Sequence changes in a nanobody against a SocA family protein

The target is a SocA family protein from Weeksellaceae; the sequence shown may be one domain of it. The binder is a nanobody (VHH) of 121 residues. Residues are numbered sequentially along each chain, not by an antibody scheme.

Target sequence: MTKQEQIDKLGNTIIYLADRMENLSKTKLLKLIYLLDEYAVKKFGIPFFGFNYEVWRLGPVCQEVFAELNAEEEELTFLDRFITLDRQDNTTYIKSKGEFNDDEFSTNDLKLLEEVTASFKNATANQLIDITHQKGSLWYNVALKNDLLEPFDKKFKNTSNHEIQFEELIKQDQVKANLYHDYKEFTTFTKAF
Starting binder sequence: QVQLVETGGGLVQPGGSLRLSCAASGFNFIISNMGWARQVPGKGLEWVSYIEPIGLAYYQDSVKGRFTISRDNAKSTVYLQMNSLKPEDTAVYYCATTRSYTWDLGDFSSWGQGTQVTVSS

Structure prediction before any mutation:
């Protein structure tokens, strides 16, 4: 998947979610993006977007998407043609700018997007953070291994450079492990994130 | 305050079908992992099936292809469709919930009262 195809998939995913979820917050969106990738690897052995995620206090985060959504005064860059930001008091909400286009979505992608949307339509950002923090999750295991649980709990740290490794979800499933390995070899030459 | 109430058990002939239901209340169902375990006479408690919030399902090898777990988040209900039942499926079936990725029986935090399934000619 090229960088432009990856951006188009992300932008249209956000349109889909924003049109079907009331009050889609920036934090809720960031967790849904991660969960789409995690669930795609678990279910199919191939990620939904294929982003890299760092272990942060409030769950896994793709830094590039976070930076885009947190630009202070500047208009959006790579997401500008898909969404706008609606800043309210303490929360930033995501609004769609157009209609969902499925050109970059497989049949499996559309089914997963529908399932995630239905399951988490009314979930809060904190509830999604709790899912990512479950004992034994990828986030939890990386945070435990790197002594991040206490600093995060006491709020001495909010971020880290430690990354999620999705192959840990599927290493016991040889078919999915091979699919994920082939995906990663292919994407070494094609994507920018 | 967590409540899990199983229904749908009964007596059935080998090869028959049953559908178990588990009505849940008192906790955040939509983010919870849900499962079924069974107490087989003369054996210990064993897990049967497990389902994540988005519907991703897992099965013990002995029931794969015969049992289907599902959930209805709007109704806070989990189902176990049991087809091609065998005498060795005779057990008390329990609904359970956990907030852990690990699927060991010790990781389930709350359990229902159970429903009896008997497979006999």
């Amino acid at each position: 998947m090229t960088k432009q195809e990856q951006i188009d998939k992300l932008g249209n995913t956000i349109i889909y979610l924003a049109d079907r979820m009331e009050n889609l917050s920036k934090t809720k969106l960031l967790k849904l993006i991660y969960l789409l990738d995690e669930y795609a690897v678990k279910k199919f052995g191939i990620p939904f977007f294929g982003f890299n995620y760092e272990v942060w206090r409030l769950g896994p985060v793709c830094q590039e998407v976070f930076a885009e959504l947190n630009a202070e005064e500047e208009e959006l860059t790579f997401l500008d043609r898909f969404i706008t930001l609606d800043r309210q008091d303490n929360t930033t909400y995501i609004k769609s700018k157009g209609e969902f286009n499925d050109d970059e979505f497989s049949t499996n992608d559309l089914k997963l997007l529908e399932e995630v949307t239905a399951s988490f339509k009314n979930a809060t950002a904190n509830q999604l953070i709790d899912i990512t923090h479950q004992k034994g999750s990828l986030w939890y295991n990386v945070a435990l291994k790197n002594d991040l649980l206490e600093p995060f709990d006491k709020k001495f740290k909010n971020t880290s450079n430690h990354e999620i490794q999705f192959e840990e979800l599927i290493k016991q499933d040889q078919v999915k492990a091979n699919l994920y390995h082939d995906y990663k070899e292919f994407t070494t030459f094609t994507k920018a994130f | 305050q967590v409540q899990l109430v199983e229904t749908g058990g009964g007596l059935v002939q080998p090869g028959g079908s049953l559908r178990l239901s588990c009505a849940a209340s008192g906790f955040n169902f939509i983010i919870s992992n849900m499962g079924w375990a069974r107490q087989v006479p003369g054996k210990g408690l064993e897990w049967v099936s497990y389902i994540e919030p988005i519907g991703l399902a897992y099965y013990q090898d002995s029931v794969k292809g015969r049992f289907t777990i599902s959930r209805d988040n709007a109704k806070s209900t989990v189902y176990l469709q049991m087809n091609s039942l065998k005498p060795e499926d005779t057990a008390v079936y329990y609904c359970a919930t956990t907030r852990s990725y690990t699927w060991d029986l010790g990781d389930f935090s709350s359990w229902g009262q159970g429903t009896q399934v008997t497979v006999s000619s």

The structures are computed models, and every statement about binding is a prediction drawn from the modelled interface, not a measurement.

The site on the target combines helical surface with a polar loop. The helices supply a largely nonpolar patch (Tyr39, Leu112, Val116, Phe120, Ile131) edged by charged and polar residues (Glu38, Lys42, Lys43, Glu115, Ser119, Gln127). Ala123 and the stretch Gln134 to Ser137 lie in loops. In the starting binder, Ile30 and Ile31 of CDR1 pack on Ala123, Gln127 and Ile131. In CDR2, Ile54 packs on Tyr39, Val116 and Phe120, Pro53 also meets Phe120, Leu56 lies against Lys42 and Lys43, and Glu52 forms a salt bridge with Lys42. In CDR3, Arg99 pairs with Asp130, while Tyr101 bonds backbone to backbone with Lys135 and packs on Gly136, Ser137 and Leu169.

Each variant below is built on the baseline, the best design so far, and compared with it.

1. Carrying proline in place of Ile30, leucine in place of Ile31 and phenylalanine in place of Leu56, the binder forms an interaction with the target that is predicted to be stronger than that of the baseline. Pro30 gives up the contact with Ala123, but Leu31 now packs on Phe120, Ala123 and Gln127. Phe56 keeps Lys42 and Lys43 and adds Tyr39, perhaps because its aromatic ring offers a broader nonpolar surface. Elsewhere, the binder's Asn33 hydrogen-bonds to Gln134, Tyr58 to Lys42, and Asp107 forms a salt bridge with Lys135; Pro53 loses Phe120. All three substitutions enter the baseline, with no way to divide the credit.

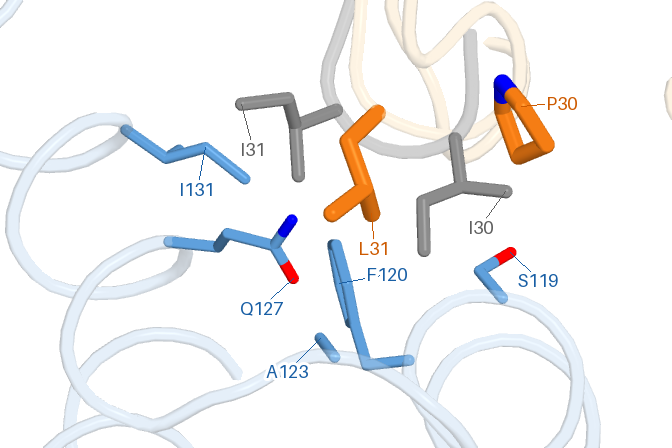
Leucine in place of Ile31 and proline in place of Ile30, with the old side chains gray, the new ones orange and target residues Ser119, Phe120, Ala123, Gln127 and Ile131 blue. The close-ups each come from a single predicted structure, whose polar contacts are dashed; a bond that most other predictions lack is treated as absent in the text.

2. When introduced into this binder, glutamine in place of Glu52, leucine in place of Ile54 and lysine in place of Arg99 are together predicted to improve binding to the target. Gln52 exchanges the salt bridge with Lys42 for a hydrogen bond to the same residue. Leu54 keeps Tyr39, Glu115 and Val116 and extends to Ser119 and Phe120; this wider nonpolar contact is a plausible source of the gain. Lys99, like Arg99 before it, only grazes Gln134 and Lys135. Tyr101 regains Leu169, while Tyr58 loses its bond to Lys42. All three substitutions are carried forward.

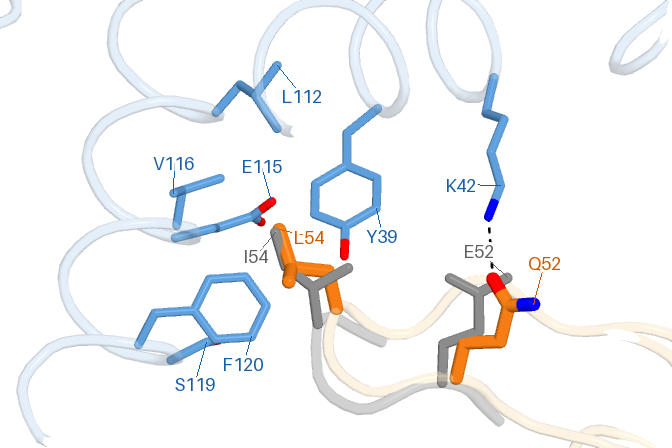
Leucine in place of Ile54 and glutamine in place of Glu52, near target residues Tyr39, Lys42, Leu112, Glu115, Val116, Ser119 and Phe120.

3. With threonine in place of Asn33, tyrosine in place of Leu54 and tyrosine in place of Lys99, the binder is predicted to bind the target far less tightly. The baseline has Asn33 bonded to Gln134 and Leu54 packed on Tyr39, Glu115, Val116, Ser119 and Phe120, with Lys99 at the margin. The variant's placement on the target is too uncertain to read new contacts. Tyrosine is bulkier than leucine and brings a polar hydroxyl, which may suit the patch under residue 54 poorly, but the three changes are not separated. The baseline stands.

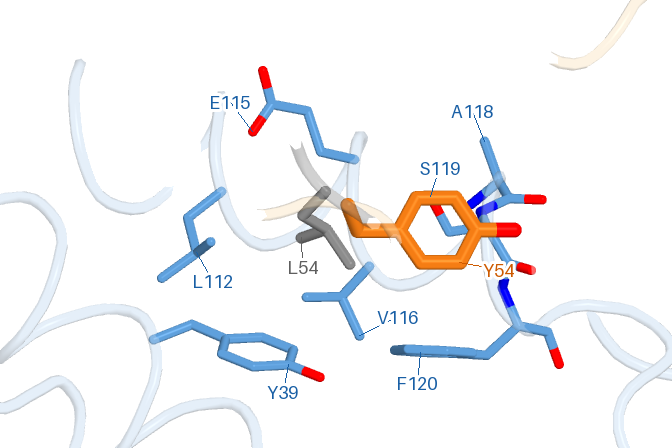
Tyrosine in place of Leu54, laid onto the earlier design's pose, with target residues Tyr39, Leu112, Glu115, Val116, Ala118, Ser119 and Phe120.

4. The binder bearing aspartate in place of Leu31, tyrosine in place of Ser100 and valine in place of Tyr101 is predicted to underperform the baseline by a wide margin. Three contact points are altered at once: Leu31 packs on Phe120, Ala123, Gln127 and Ile131; Ser100 hydrogen-bonds to the backbone of Lys135; and Tyr101 bonds to Glu38, Lys42 and the Lys135 backbone while packing on Gly136, Ser137 and Leu169. The model finds no dependable arrangement for the variant. A charged aspartate facing the nonpolar patch is one likely contributor. None of these changes is kept.

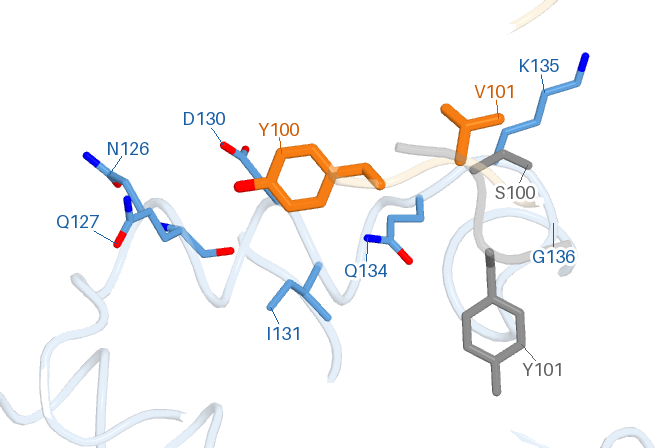
Valine in place of Tyr101 and tyrosine in place of Ser100, laid onto the earlier design's pose, with target residues Asn126, Gln127, Asp130, Ile131, Gln134, Lys135 and Gly136.

5. Against the target, the variant with glutamine in place of Asn33, leucine in place of Pro53 and glutamine in place of Phe56 is predicted to perform far worse than the baseline. Gln33 loses the hydrogen bond to Gln134, although it carries the same amide group on a longer chain. Leu53 gains packing on Phe120 and Ile131, where Pro53 made only slight contact with Phe120. Gln56 gives up Tyr39 and merely brushes Lys42, Lys43 and Lys176, and the unchanged Leu54 loses Glu115, Ser119 and Phe120. The new packing at 53 probably does not repay these losses. The baseline is unchanged.

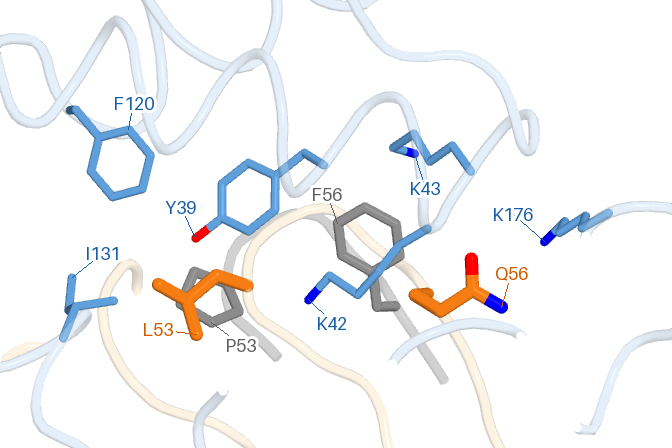
Glutamine in place of Phe56 and leucine in place of Pro53, near target residues Tyr39, Lys42, Lys43, Phe120, Ile131 and Lys176.

6. For the binder in complex with the target, proline in place of Asn28 is predicted to be an affinity-enhancing change. It is made alone, so the effect belongs to it. Residue 28, in CDR1, sits at the rim of the interface and touches Gln127 only lightly, both before and after. The one contact gained is elsewhere, where Pro53 packs on Phe120 again. That is a small difference, and the contacts do not fully account for the result. Pro28 joins the baseline.

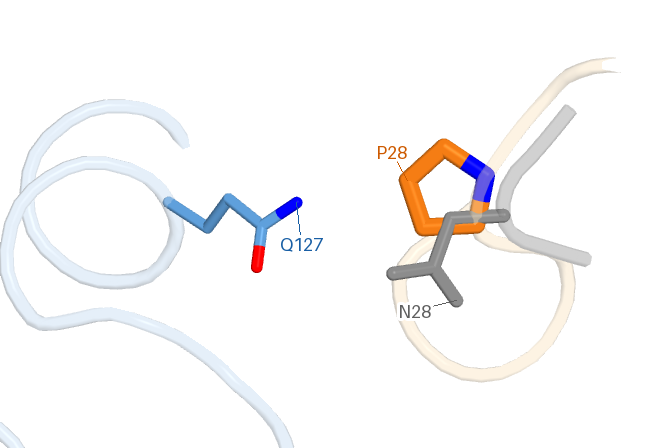
Proline in place of Asn28, near target residue Gln127.

7. Carrying serine in place of Pro53, aspartate in place of Phe56 and aspartate in place of Ser100, the binder forms an interaction with the target that is predicted to be far weaker than that of the baseline. Pro53 had packed on Phe120, Phe56 on Tyr39, Lys42 and Lys43, and Ser100 had bonded to the Lys135 backbone. No trustworthy pose replaces these contacts. Aspartate at 56 would face two lysines, an apparently favorable pairing of charges, so the loss of nonpolar surface at 53 and 56 is a likelier cause. The baseline stays as it was.

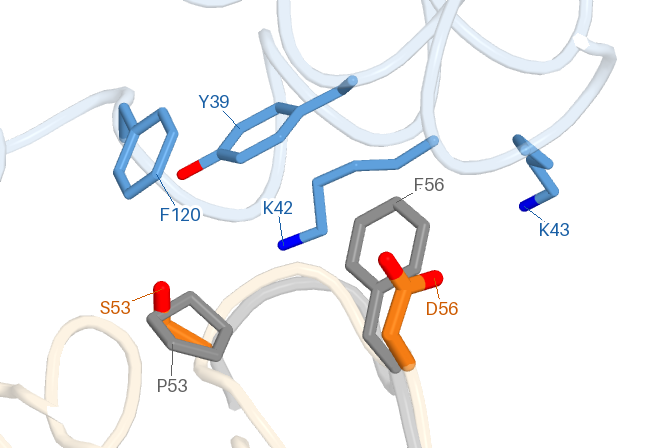
Aspartate in place of Phe56 and serine in place of Pro53, laid onto the earlier design's pose, with target residues Tyr39, Lys42, Lys43 and Phe120.

8. When introduced into this binder, tryptophan in place of Pro53, tyrosine in place of Ser100 and arginine in place of Tyr101 are together predicted to impair binding to the target severely. In the baseline, Pro53 meets Phe120, Ser100 bonds to the Lys135 backbone, and Tyr101 contacts Glu38, Lys42, Lys135, Gly136, Ser137 and Leu169. The modelled position of the variant is unreliable, so the fate of each contact is unknown. Arginine lacks the aromatic ring with which Tyr101 packs, which may be part of the problem. The three substitutions are dropped.

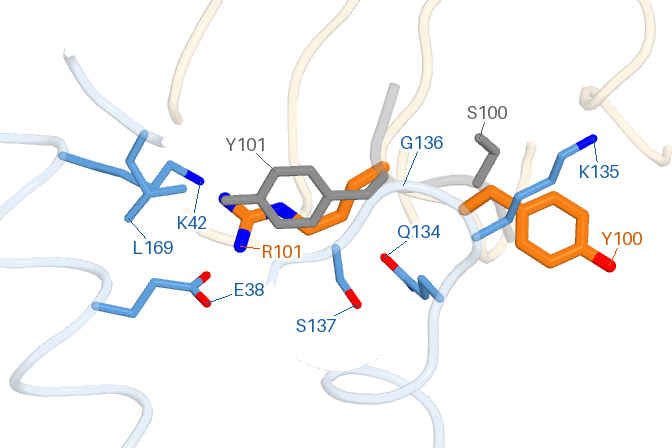
Arginine in place of Tyr101 and tyrosine in place of Ser100, laid onto the earlier design's pose, with target residues Glu38, Lys42, Gln134, Lys135, Gly136, Ser137 and Leu169.

9. With aspartate in place of Phe56, tyrosine in place of Ser100 and asparagine in place of Tyr101, the binder is predicted to bind the target far less tightly. The substitutions affect Phe56 against Tyr39, Lys42 and Lys43, the Ser100 bond to the Lys135 backbone, and the many contacts of Tyr101. Again the model does not settle on a credible complex. Asparagine is polar but much smaller than tyrosine, and probably cannot fill the same space beside Gly136, Ser137 and Leu169. The baseline is retained.

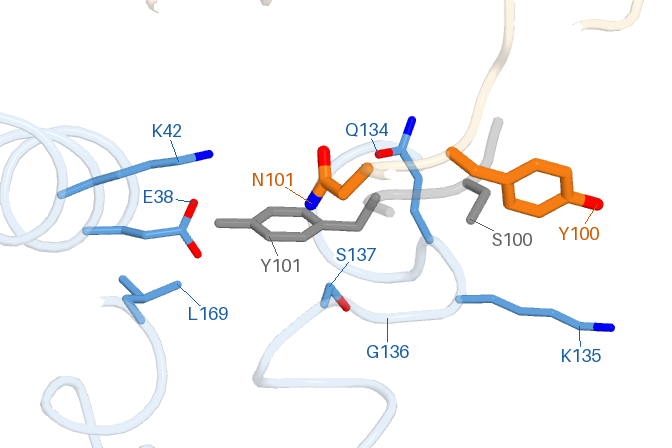
Asparagine in place of Tyr101 and tyrosine in place of Ser100, near target residues Glu38, Lys42, Gln134, Lys135, Gly136, Ser137 and Leu169.

10. The binder bearing glycine in place of Pro30, arginine in place of Gln52 and asparagine in place of Lys99 is predicted to underperform the baseline by a wide margin. Pro30 only skims Ser119 and Lys99 only skims Gln134 and Lys135, whereas Gln52 hydrogen-bonds to Lys42. The variant has no well-defined pose. Arginine at 52 would bring a positive charge towards the positive Lys42, and this repulsion is a reasonable suspect, though the other two changes cannot be excluded. Nothing is carried forward.

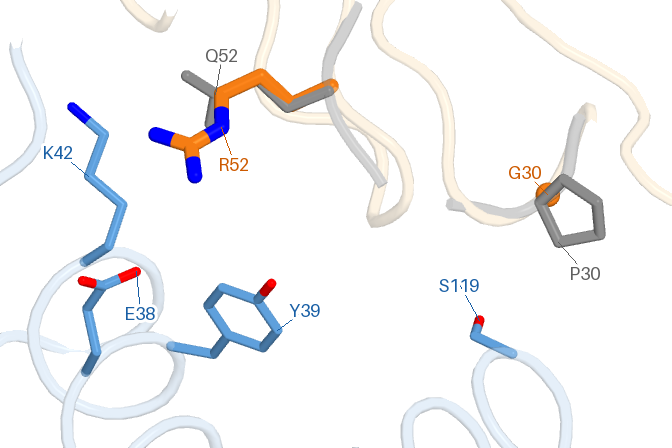
Arginine in place of Gln52 and glycine in place of Pro30, near target residues Glu38, Tyr39, Lys42 and Ser119.

11. Against the target, the variant with serine in place of Asn33, leucine in place of Ser100 and asparagine in place of Tyr101 is predicted to perform far worse than the baseline. The binder shifts on the target. Ser33 still bonds to Gln134, but Leu100 now packs on Asn126 and bonds through its backbone to Asp130, while Asn101 has only marginal contact with Asp130 and His133. Gln52 exchanges Lys42 for Tyr39 and Ile131, Pro53 gains Ile131, Leu31 loses Ile131, and the Asp107 salt bridge with Lys135 disappears. The loss of Tyr101's broad contacts probably outweighs the gains. The baseline remains.

12. For the binder in complex with the target, serine in place of Pro30, valine in place of Ser100 and glutamate in place of Tyr101 are together predicted to be an affinity-reducing change. The pose differs from the baseline's. Ser30 has no lasting contact, Val100 forms a backbone hydrogen bond to Asp130, and Glu101 comes only slightly near Asp130, leaving behind everything Tyr101 had held. Glutamate and Asp130 are both negative, so little attraction is expected there. The substitutions are set aside.

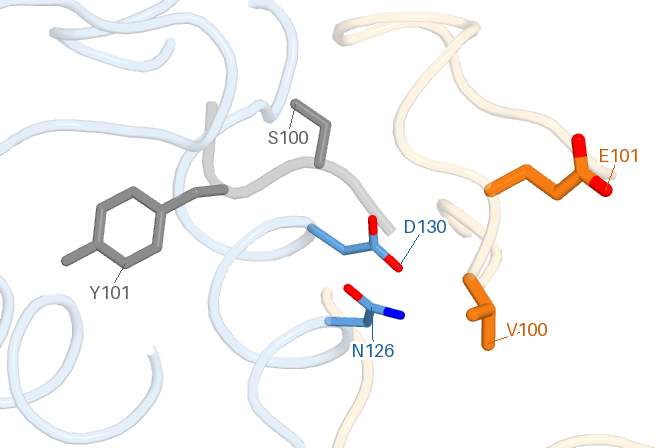
Glutamate in place of Tyr101 and valine in place of Ser100, with the old binder laid onto the new pose and target residues Asn126 and Asp130.

13. Carrying phenylalanine in place of Leu31, glycine in place of Leu54 and isoleucine in place of Asp107, the binder forms an interaction with the target that is predicted to be far weaker than that of the baseline. Phe31 keeps Phe120, Ala123 and Gln127 but loses Ile131. Gly54, with no side chain to pack, retains only a trace of contact with Tyr39. Ile107 is uncharged and cannot form the salt bridge with Lys135. Pro53 gains Ile131, and Tyr101 loses its bond to Glu38. The emptied position at 54 is a likely contributor. The baseline is kept.

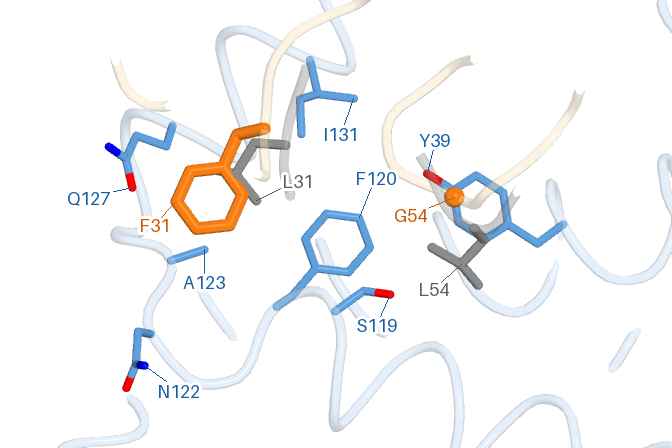
Phenylalanine in place of Leu31 and glycine in place of Leu54, near target residues Tyr39, Ser119, Phe120, Asn122, Ala123, Gln127 and Ile131.

14. When introduced into this binder, tyrosine in place of Leu31, leucine in place of Phe56 and phenylalanine in place of Tyr101 are together predicted to impair binding to the target severely. These are conservative changes in size, yet no reliable pose results. Phenylalanine keeps the ring of Tyr101 but lacks the hydroxyl, so its side chain cannot hydrogen-bond to Glu38 or Lys42; this may matter, although Tyr31 and Leu56 are equally open to blame. The baseline does not change.

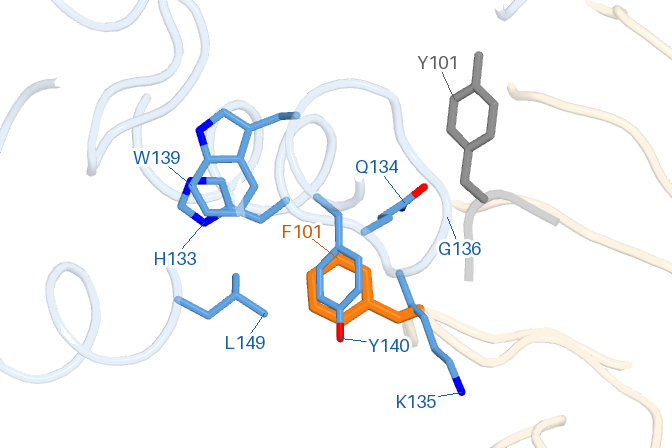
Phenylalanine in place of Tyr101, laid onto the earlier design's pose, with target residues His133, Gln134, Lys135, Gly136, Trp139, Tyr140 and Leu149.

15. With aspartate in place of Leu54, isoleucine in place of Leu105 and glutamate in place of Gly106, the binder is predicted to bind the target far less tightly. Leu105 and Gly106, in CDR3, have no lasting contact with the target in the baseline, whereas Leu54 packs on five target residues. The variant's pose cannot be trusted. Aspartate would place a negative charge against a mostly nonpolar surface that also includes the negative Glu115, a probable though unisolated cause. All three substitutions are discarded.

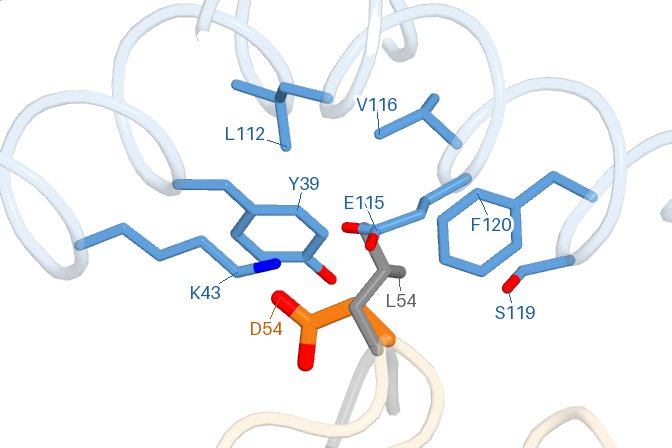
Aspartate in place of Leu54, near target residues Tyr39, Lys43, Leu112, Glu115, Val116, Ser119 and Phe120.

16. The binder bearing serine in place of Thr98, leucine in place of Phe108 and aspartate in place of Ser109 is predicted to outperform the baseline. All three residues belong to CDR3, and none holds a lasting contact with the target before or after the change. The contacts therefore do not explain the gain, and nothing shows which substitution matters. All three join the baseline.

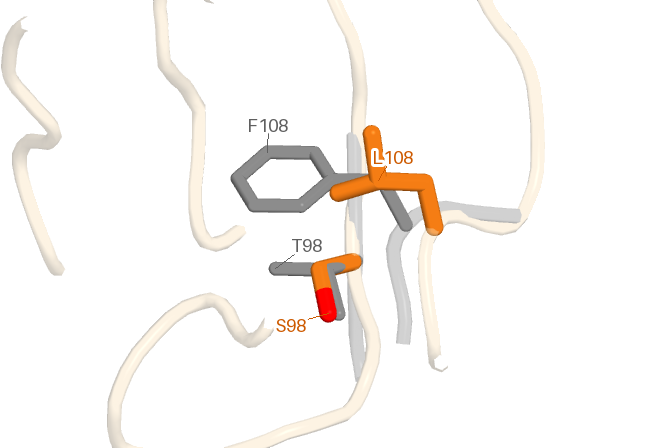
Serine in place of Thr98 and leucine in place of Phe108, with no target residue close enough to be drawn.

17. Against the target, the variant with alanine in place of Leu54, tyrosine in place of Phe56 and glutamate in place of Ser100 is predicted to perform far worse than the baseline. Ala54 packs only on Tyr39, though its backbone bonds to Lys43 and Ser119. Tyr56 keeps Lys42 and Lys43 and bonds to Lys176, but loses Tyr39. Glu100 packs on Lys135, which Ser100 had just touched, while Asp107 loses its salt bridge with that lysine. The shorter side chain at 54 probably costs nonpolar contact that the new bonds do not repay. The baseline holds.

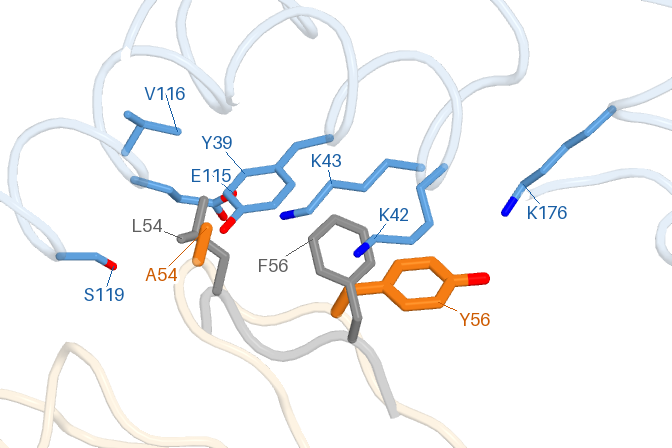
Alanine in place of Leu54 and tyrosine in place of Phe56, near target residues Tyr39, Lys42, Lys43, Glu115, Val116, Ser119 and Lys176.

18. For the binder in complex with the target, valine in place of Phe56, valine in place of Tyr58 and proline in place of Ser100 are together predicted to be a strongly affinity-reducing change. The pose shifts. Val56 leaves Tyr39, Lys42 and Lys43 for Gly136, and neither Val58 nor Pro100 finds a stable partner. Pro53 loses Phe120, and Tyr101 loses both its bond to Lys42 and its backbone pairing with Lys135. Valine is smaller than phenylalanine and not aromatic, which may weaken the hold on Tyr39 and the lysines. None of the three is adopted.

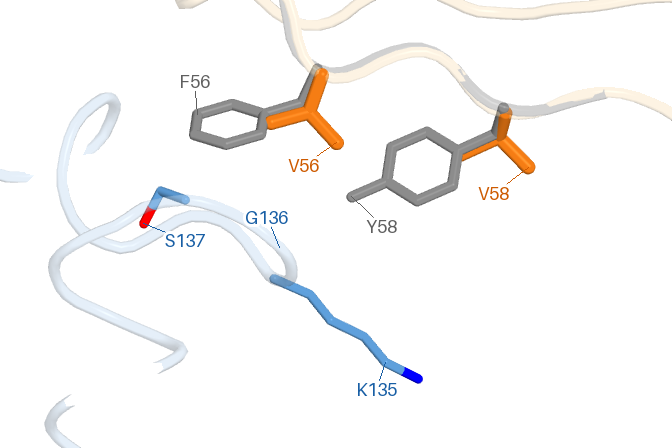
Valine in place of Phe56 and valine in place of Tyr58, with the old binder laid onto the new pose and target residues Lys135, Gly136 and Ser137.

The best design is therefore the baseline as it stood after serine, leucine and aspartate entered at positions 98, 108 and 109. It also carries Pro28, Pro30, Leu31, Gln52, Leu54, Phe56 and Lys99, and is predicted to bind far better than the starting binder.

Final binder sequence: QVQLVETGGGLVQPGGSLRLSCAASGFPFPLSNMGWARQVPGKGLEWVSYIQPLGFAYYQDSVKGRFTISRDNAKSTVYLQMNSLKPEDTAVYYCATSKSYTWDLGDLDSWGQGTQVTVSS

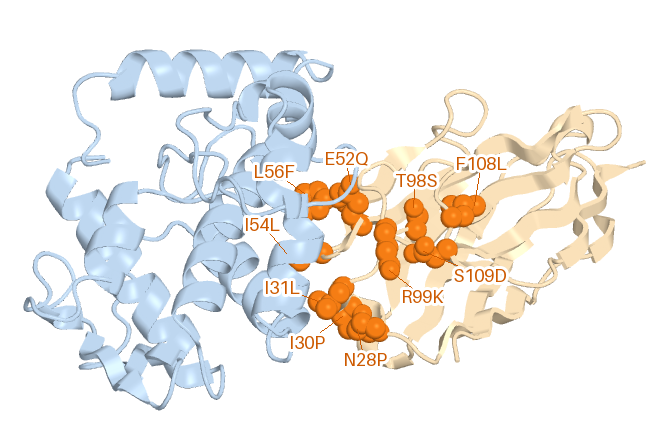
The whole final complex, with the target pale blue, the binder pale orange and the side chains that differ from the start shown as orange spheres.

What this target wants from a binder

The predictions favor a nonpolar core flanked by specific polar contacts. Leucine at 54 packs on Tyr39, Glu115, Val116, Ser119 and Phe120; tyrosine, aspartate, glycine and alanine there all appear in much weaker variants. Leucine at 31 covers Phe120, Ala123, Gln127 and Ile131, and aspartate, phenylalanine and tyrosine fare no better in their combinations. Phenylalanine at 56 suits Tyr39 and the two lysines, while smaller, polar or acidic replacements, and even tyrosine, come with losses. Proline at 53 adds contact with Phe120.

Around this core, Tyr101 is the most connected residue, combining a ring, a hydroxyl and a backbone bond to Lys135. Each replacement tried there accompanies a predicted loss, always alongside other changes. Asn33 bonds to Gln134; serine can keep that bond, but its variant still weakens. Gln52 bonds to Lys42, where a positive charge is best avoided. Asp107 pairs with Lys135, and an acidic residue there seems worth keeping. Serine at 100 is the safest choice: large, acidic and nonpolar replacements all occur in weaker variants.

Away from the main contacts, proline at 28 is the only substitution shown to help by itself. The changes at 98, 108 and 109 help as a group, for reasons the contacts do not reveal. Most other lessons rest on combined substitutions, so they are best read as preferences to test one position at a time.